# Design review: a minibinder against ATP synthase subunit delta

The target was ATP synthase subunit delta from Eubacteriales.

Target sequence: MAKRVSSIYGNALFELAVEEKKMDALLSEVQTLQQILLENADLLSLLNHPEVSKIEKLDLLKNIFSGRASDEVLGFLSIIVEKDRQKDIPKIFEFFVDKAKEYKGIGKVKVVSATELSARQKEKLTKRLLETTKYTSFEVDYQIDPALLGGLIIRIEDRVLDSSLKTQIEKLSKGLSKLSLEKEGVVGVG

Starting binder: MRSRRDRRRLEREFFALLDAFEEAVDRGADAGLSEAEIYARYFDRGQYRRFLRFFRLYLRNRRR

Backbone model:
């Protein structure tokens, strides 16, 4: 029921970051907080505990995040606790991070191959992605699926994907697969 | 923002707008609307910009 409200909070933080020209700092802080929540599962349990008062939850936030989060982020978390939306914190942060990365021109791409790609193959992939897309940098998630009979599957996580981009990705995948086969077959095949 | 009265008014206005947006999102979700449809249907662009302004002001003034 409360899952849809994540966009209200995530968009508000995103718009703050744009308006205040603090996107780099806020993105870094939120990603640090995501890691803290992953490493400390009990923290969300405490924030959601029915026997812990709202005042105690706000004090908990201050005690844990003071010196680790800016006053802006701590204030943002305090708003979430005031509204009893702490169950939604992971989704709110994920929403913000996705928007921030799109805003910064950071492309997210998943590459699935039958075997591990070489460093040279990874470098060519990144270079080609930069040449053929609107993005200025990429976070690449390399996955190995031995059941894949050959070639590469390249998926770009683009919130506004069009057919032209899909076509360019398909051409890139074929080109990289063809280059890999030529390298493995014979050096210098002409 | 010098007075406690101005700060309290800002807080009431901010949380009132936040409550209204949450209610609109909840209503749209219960009707099966997507987030894009909810935002297009239930959010006046002017009120959303006002909400964002109060959000920023609230964060800046809570430290005092």
């Amino acid at each position: 029921m409360a899952k849809r409200v994540s966009s209200i909070y995530g968009n508000a933080l995103f718009e703050l970051a744009v308006e205040e020209k603090k996107m780099d700092a806020l993105l870094s802080e939120v990603q640090t907080l995501q890691q803290i929540l992953l490493e400390n599962a009990d923290l969300l349990s405490l924030l959601n505990h029915p026997e812990v008062s709202k005042i105690e939850k706000l004090d908990l936030l201050k005690n844990i995040f003071s010196g680790r989060a800016s006053d802006e982020v701590l204030g943002f978390l305090s708003i979430i606790v005031e509204k009893d939306r702490q169950k939604d914190i992971p989704k709110i942060f994920e929403f913000f991070v996705d928007k921030a990365k799109e805003y910064k021109g950071i492309g997210k791409v998943k590459v699935v191959s039958a075997t591990e790609l070489s460093a040279r193959q990874k470098e060519k992939l990144t270079k080609r992605l930069l040449e053929t897309t609107k993005y200025t940098s990429f976070e690449v998630d390399y996955q190995i699926d031995p059941a894949l009979l050959g070639g590469l599957i390249i998926r770009i996580e683009d919130r506004v994907l069009d057919s032209s981009l899909k076509t360019q990705i398909e051409k890139l995948s074929k080109g990289l697969s063809k280059l890999s086969l030529e390298k493995e077959g014979v050096v210098g095949v002409g | 923002m010098r007075s406690r009265r101005d700060r309290r008014r800002l807080e009431r206005e901010f949380f009132a707008l936040l409550d209204a947006f949450e209610e609109a999102v909840d209503r749209g979700a219960d009707a099966g609307l997507s987030e894009a449809e909810i935002y297009a249907r239930y959010f006046d662009r002017g009120q959303y910009r006002r909400f964002l302004r109060f959000f920023r002001l609230y964060l800046r003034n809570r430290r005092r």

All structures and effects here were computed, and none has been confirmed by experiment.

Mutant 1. The starting binder received E35D and L52A. E35, in helix 2, had grazed target R4, S7 and F95, while L52, in helix 3, had rested against target A12 and E15. Binding probably deteriorated, so the starting design remained the parent. D35 formed a salt bridge with target R4, but A52 lost A12, and the lost nonpolar contact may have outweighed the new charge pair.

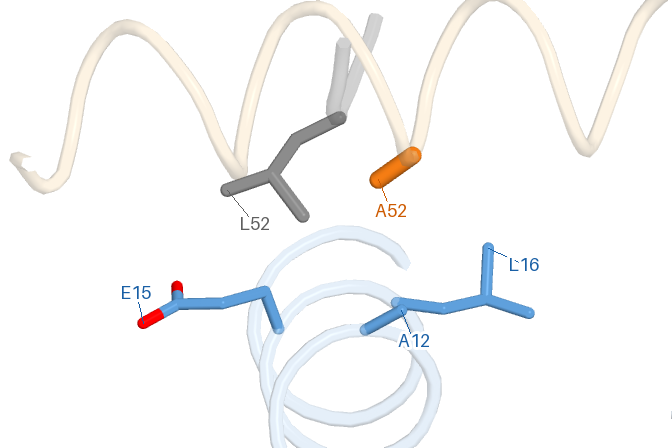
L52A beside target A12, E15 and L16, with the old side chain gray, the new one orange and target residues blue. Throughout, dashed lines are the polar contacts of just the one model drawn; the text counts only contacts that most of the models share.

Mutant 2. L52V and L59Q changed helix 3 leucines that had touched target A12 and E15, and target G75, respectively. The pair was predicted to weaken binding greatly. No reliable bound structure emerged. Valine suits helices less well than leucine, and glutamine is polar, so either could have been responsible.

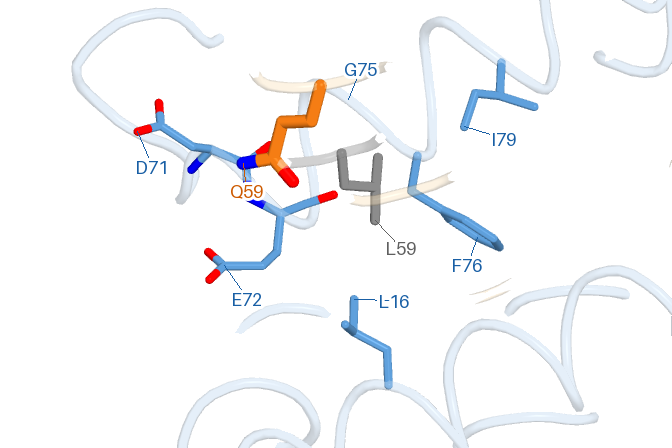
L59Q near target L16, G75, F76 and I79.

Mutant 3. E22D was combined with R56K. E22, in helix 1, had touched target V5, hydrogen-bonded to Y9 and formed salt bridges with K83 and R85; R56, in helix 3, had lain against target L16 and E19. The modelled interaction lost much strength against the parent. The binder could not be placed with confidence. Both mutations preserved charge, suggesting that reach or shape mattered at one or both sites.

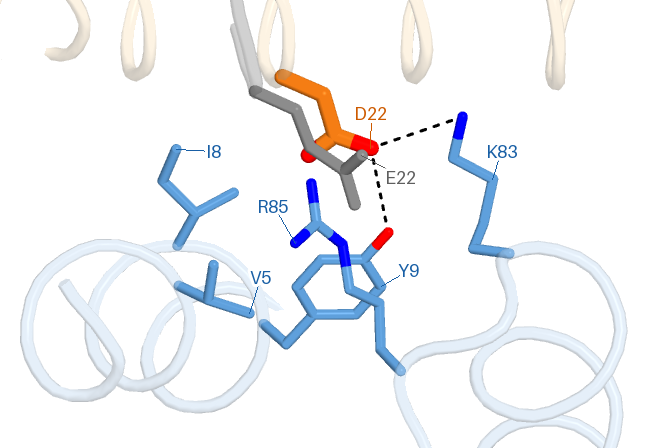
E22D near target V5, Y9, K83 and R85.

Mutant 4. A31E altered a helix 1 residue with no lasting target contact, and R63A replaced a helix 3 arginine that had formed a salt bridge with target D71. Binding probably improved, and this mutant became the parent. A63 still touched D71, while E31 made no stable contact. The salt bridge appeared dispensable, but the contacts did not explain the gain or show which mutation produced it.

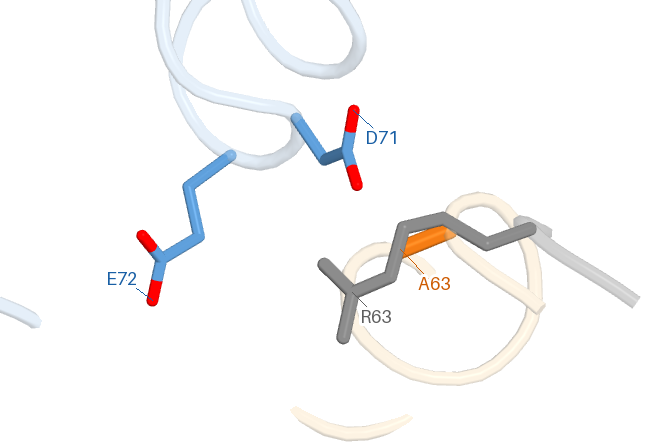
R63A beside target D71 and E72.

Mutant 5. L33I changed a loop residue whose backbone had hydrogen-bonded to target R4. It weakened predicted binding. I33 kept that bond, so the contacts offered no explanation; branching nearer the backbone may have suited the loop less well.

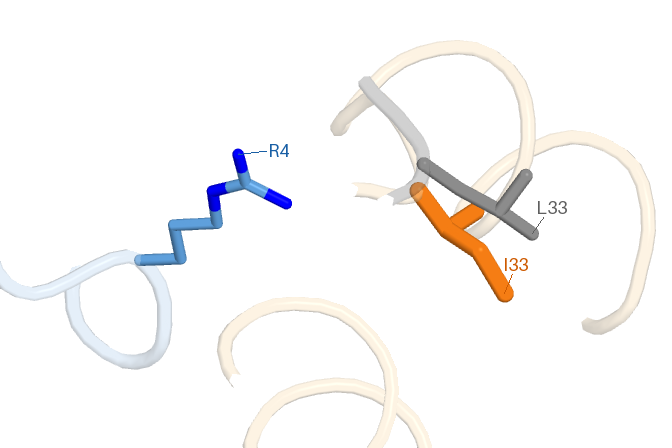
L33I beside target R4.

Mutant 6. R56N replaced an arginine that, in this parent, had stretched along target L16, E19 and E20, forming a salt bridge with E20. The computed interaction was far weaker than the parent's. N56 only brushed those residues, and binder F55 lost target L13. Asparagine probably lacked the length and positive charge to engage this acidic patch.

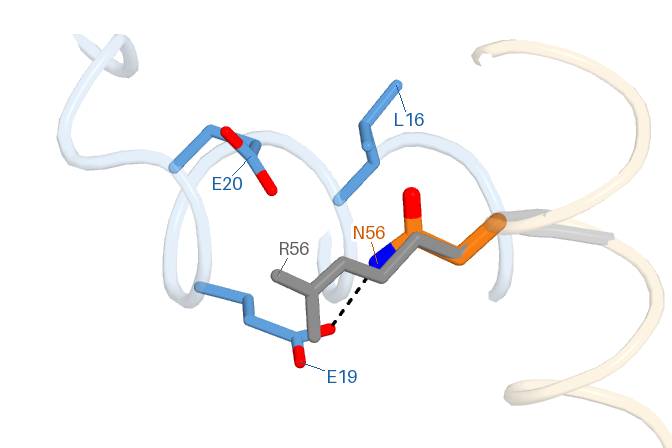
R56N near target L16, E19 and E20, with the old binder laid onto the new pose.

Mutant 7. F14P changed a helix 1 phenylalanine that had leaned on target I79. Binding probably deteriorated sharply. P14 made no lasting contact, and binder Y39, F51 and F55 lost target S7, I8 and L13, respectively. Besides removing the aromatic ring, proline likely distorted the helix, which would explain such scattered losses.

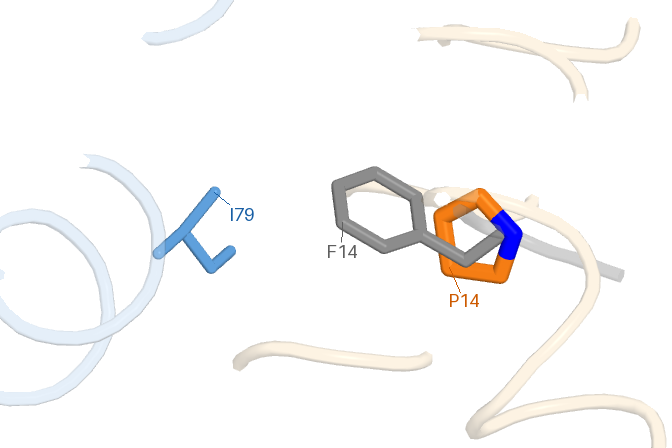
F14P near target I79.

Mutant 8. Y48K and L52H both fell in helix 3, where Y48 had skimmed target N11 and L52 had touched target A12 and E15. Together they weakened modelled binding. K48 made no stable contact, H52 added N11 to the leucine's partners, and binder Y39 and F55 lost target S7 and L13. Leucine may have fitted best at 52, although its replacements were never tested alone.

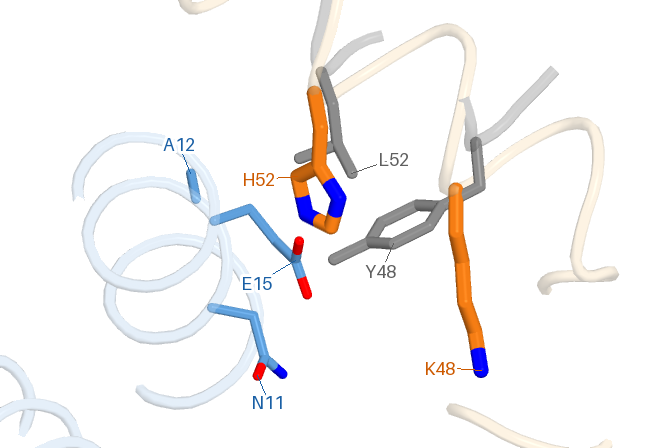
L52H and Y48K near target N11, A12 and E15.

Mutant 9. L18F replaced a helix 1 leucine that had sat against target Y9 and K83. The predicted interaction lost strength against the parent. F18 kept those neighbours and also reached target I8 and I79. More contact evidently did not mean a better fit, perhaps because the ring crowded the site.

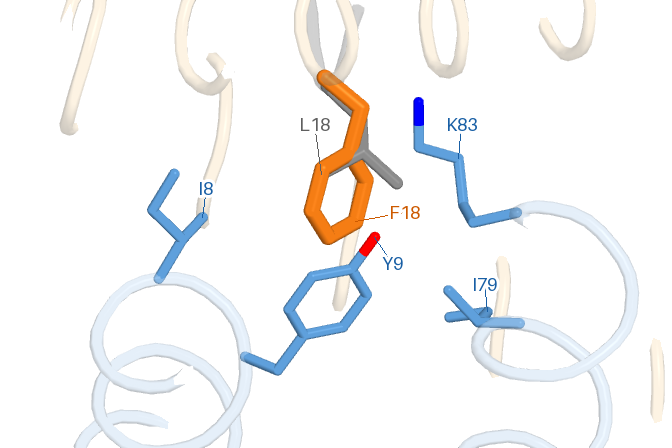
L18F among target I8, Y9, I79 and K83.

Mutant 10. F21Y added a hydroxyl to a helix 1 ring that had only grazed target I8. Binding probably improved, and the mutation was carried forward into a new parent. Y21 settled against I8, although binder F51 lost that residue and binder E35 and Y39 lost hydrogen bonds to target S7. Closer contact between the ring and the nonpolar I8 plausibly drove the gain.

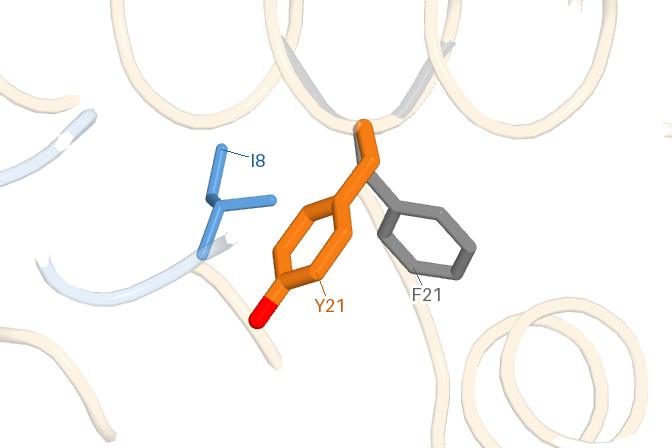
F21Y beside target I8.

Mutant 11. S34T changed a loop residue in light contact with target R4, and Y58F removed the hydroxyl from a helix 3 ring lying against target I79. The pair greatly weakened predicted binding. Both positions kept their contacts. Elsewhere, the hydrogen bonds to target S7 returned, but binder F15 lost target I79 and binder R62 lost its hydrogen bond to target S78. Those losses may have contributed, though neither mutation could be singled out.

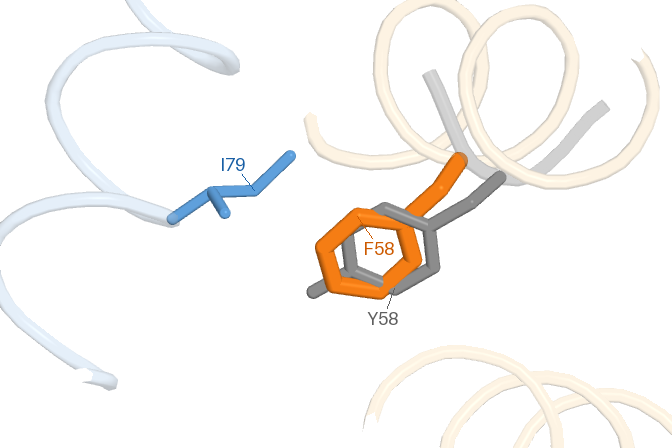
Y58F beside target I79.

Mutant 12. Y58F, at the ring touching target I79, was paired with D6E, at a helix 1 position without lasting target contact. The computed interaction was weaker than the parent's. F58 still touched I79 and E6 remained unengaged, so the contacts did not explain the decline. The recurring Y58F hinted that the hydroxyl was useful.

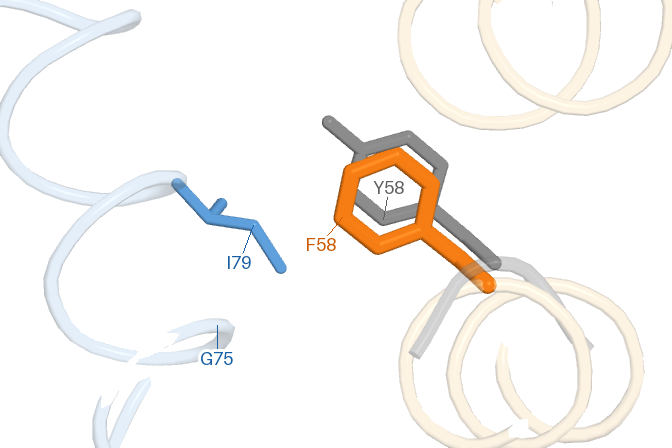
Y58F near target G75 and I79.

Mutant 13. D19T was combined with R62A. D19, in helix 1, had formed a salt bridge with target K83; R62, in helix 3, had covered target G75 and hydrogen-bonded to S78. Binding probably deteriorated severely. T19 made only a hydrogen bond to K83, and A62 scarcely reached G75. New contacts elsewhere, including binder L59 with target F76, apparently could not offset the lost charge pair and arginine contacts.

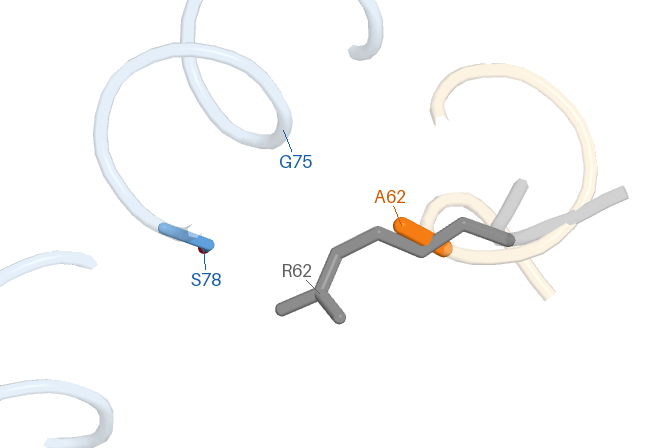
R62A near target G75 and S78.

Mutant 14. Q47S shortened a helix 3 residue that had made no stable target contact. It weakened modelled binding greatly. S47 made none either, but binder Y21 lost target I8 while contacts appeared with target V5, S7 and N11. The cause was unclear; serine's lower helix propensity may have shifted the binder's shape.

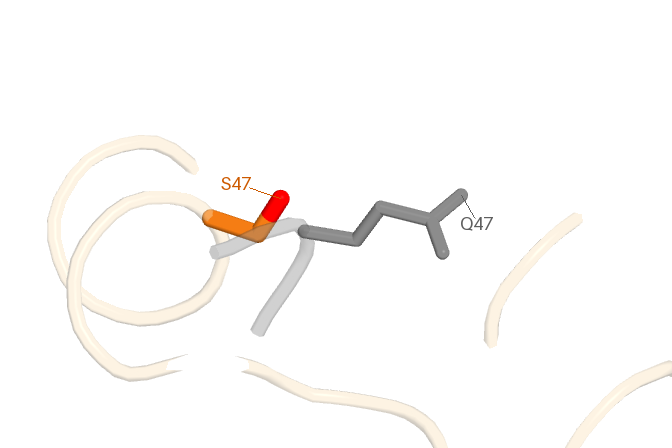
Q47S, with no target residue close enough to be drawn.

Mutant 15. L10Q changed a helix 1 leucine with no lasting target contact. The predicted interaction lost strength against the parent. Q10 also stayed clear of the target, but binder F15 lost target I79. The leucine may have supported the binder's own fold.

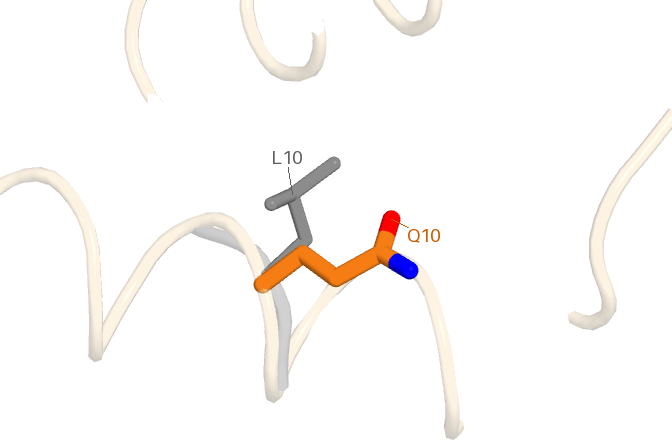
L10Q, with no target residue near enough to be shown.

Mutant 16. D19T and Y58F together changed the aspartate paired with target K83 and the tyrosine against target I79. Binding probably deteriorated steeply. T19 hydrogen-bonded to K83 and F58 stayed on I79, but binder R62 lost its hydrogen bond to target S78. Weaker polar anchoring on both helices was a possible cause.

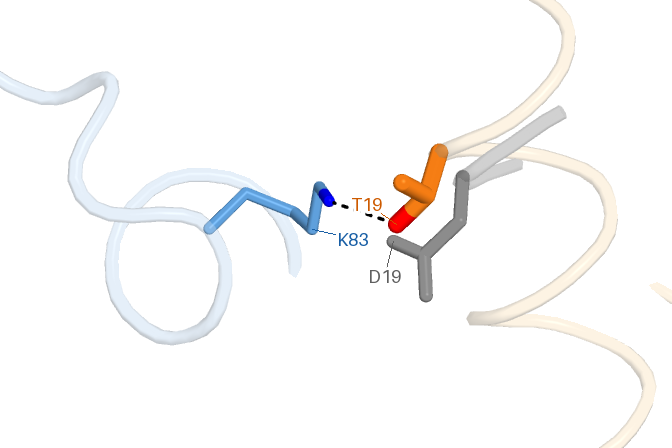
D19T beside target K83.

Mutant 17. I38L altered a helix 2 residue that had brushed target R4, and F55Q replaced a helix 3 ring nestled among target A12, L13, L16, F76 and I79. The pair was predicted to weaken binding greatly. No dependable bound arrangement was found. Polar glutamine in that hydrophobic pocket was the likelier cause, though it was not tested alone.

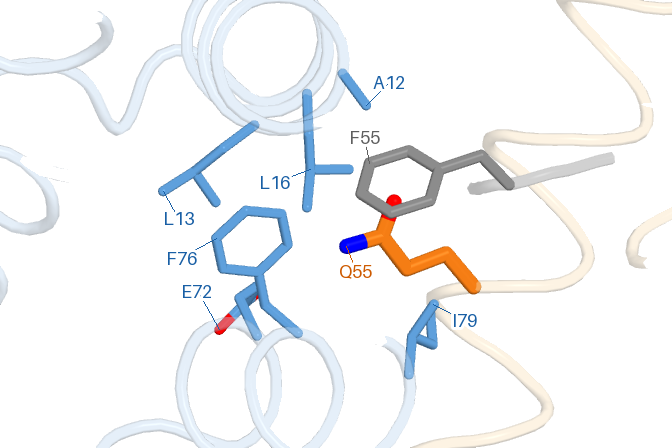
F55Q among target A12, L13, L16, F76 and I79.

Mutant 18. D19T alone replaced the aspartate that had formed a salt bridge with target K83. The computed interaction lost strength against the parent. T19 again made only a hydrogen bond, and binder Y21 lost target I8, suggesting that the negative charge mattered. The decline was smaller than in mutants 13 and 16, so R62A and Y58F probably added costs of their own there.

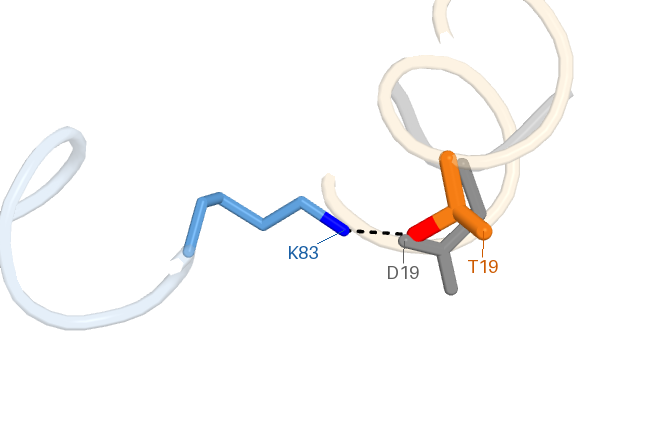
D19T next to target K83.

The best design was mutant 10, carrying F21Y, A31E and R63A. It had a confidently modelled interface and far better predicted binding than the starting design.

Final binder: MRSRRDRRRLEREFFALLDAYEEAVDRGADEGLSEAEIYARYFDRGQYRRFLRFFRLYLRNRAR

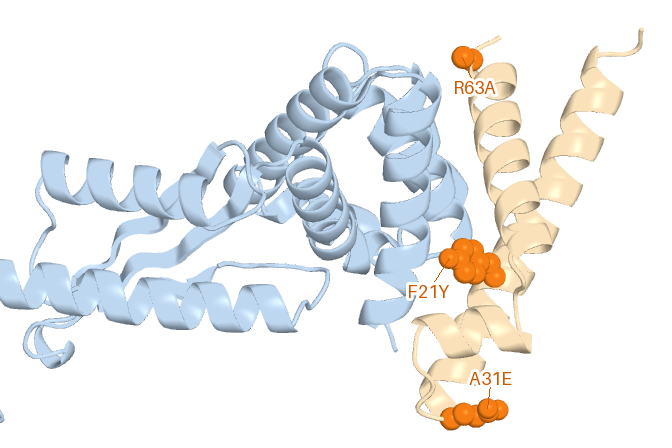
The final complex, with the target pale blue, the binder pale orange and side chains that differ from the start as orange spheres.

The predictions favored a hydrophobic centre built from binder helices 1 and 3. Binder F55 filled the pocket of target A12, L13, L16, F76 and I79, with binder F14, F15, Y58 and L59 around target I79 and binder L52 on target A12. Single mutations supported tyrosine at binder 21 against target I8, and leucine over phenylalanine at binder 18 beside target Y9. Evidence for L52, F55, Y58 and L59 came from paired mutations and was less direct.

Around that centre, the predictions favored complementary charges with enough reach: binder D19 and E22 for target K83 and R85, and binder R56 and R60 for target E19 and E20. Binder R62 appeared worth keeping for target G75 and S78, whereas a salt bridge to target D71 seemed unnecessary. They disfavored proline in helix 1, shorter or neutral replacements for the charged anchors, and polar side chains in the hydrophobic centre. Even binder L10 and Q47, which made no stable target contact, and L33, which bonded through its backbone, were better left unchanged in the mutants modelled.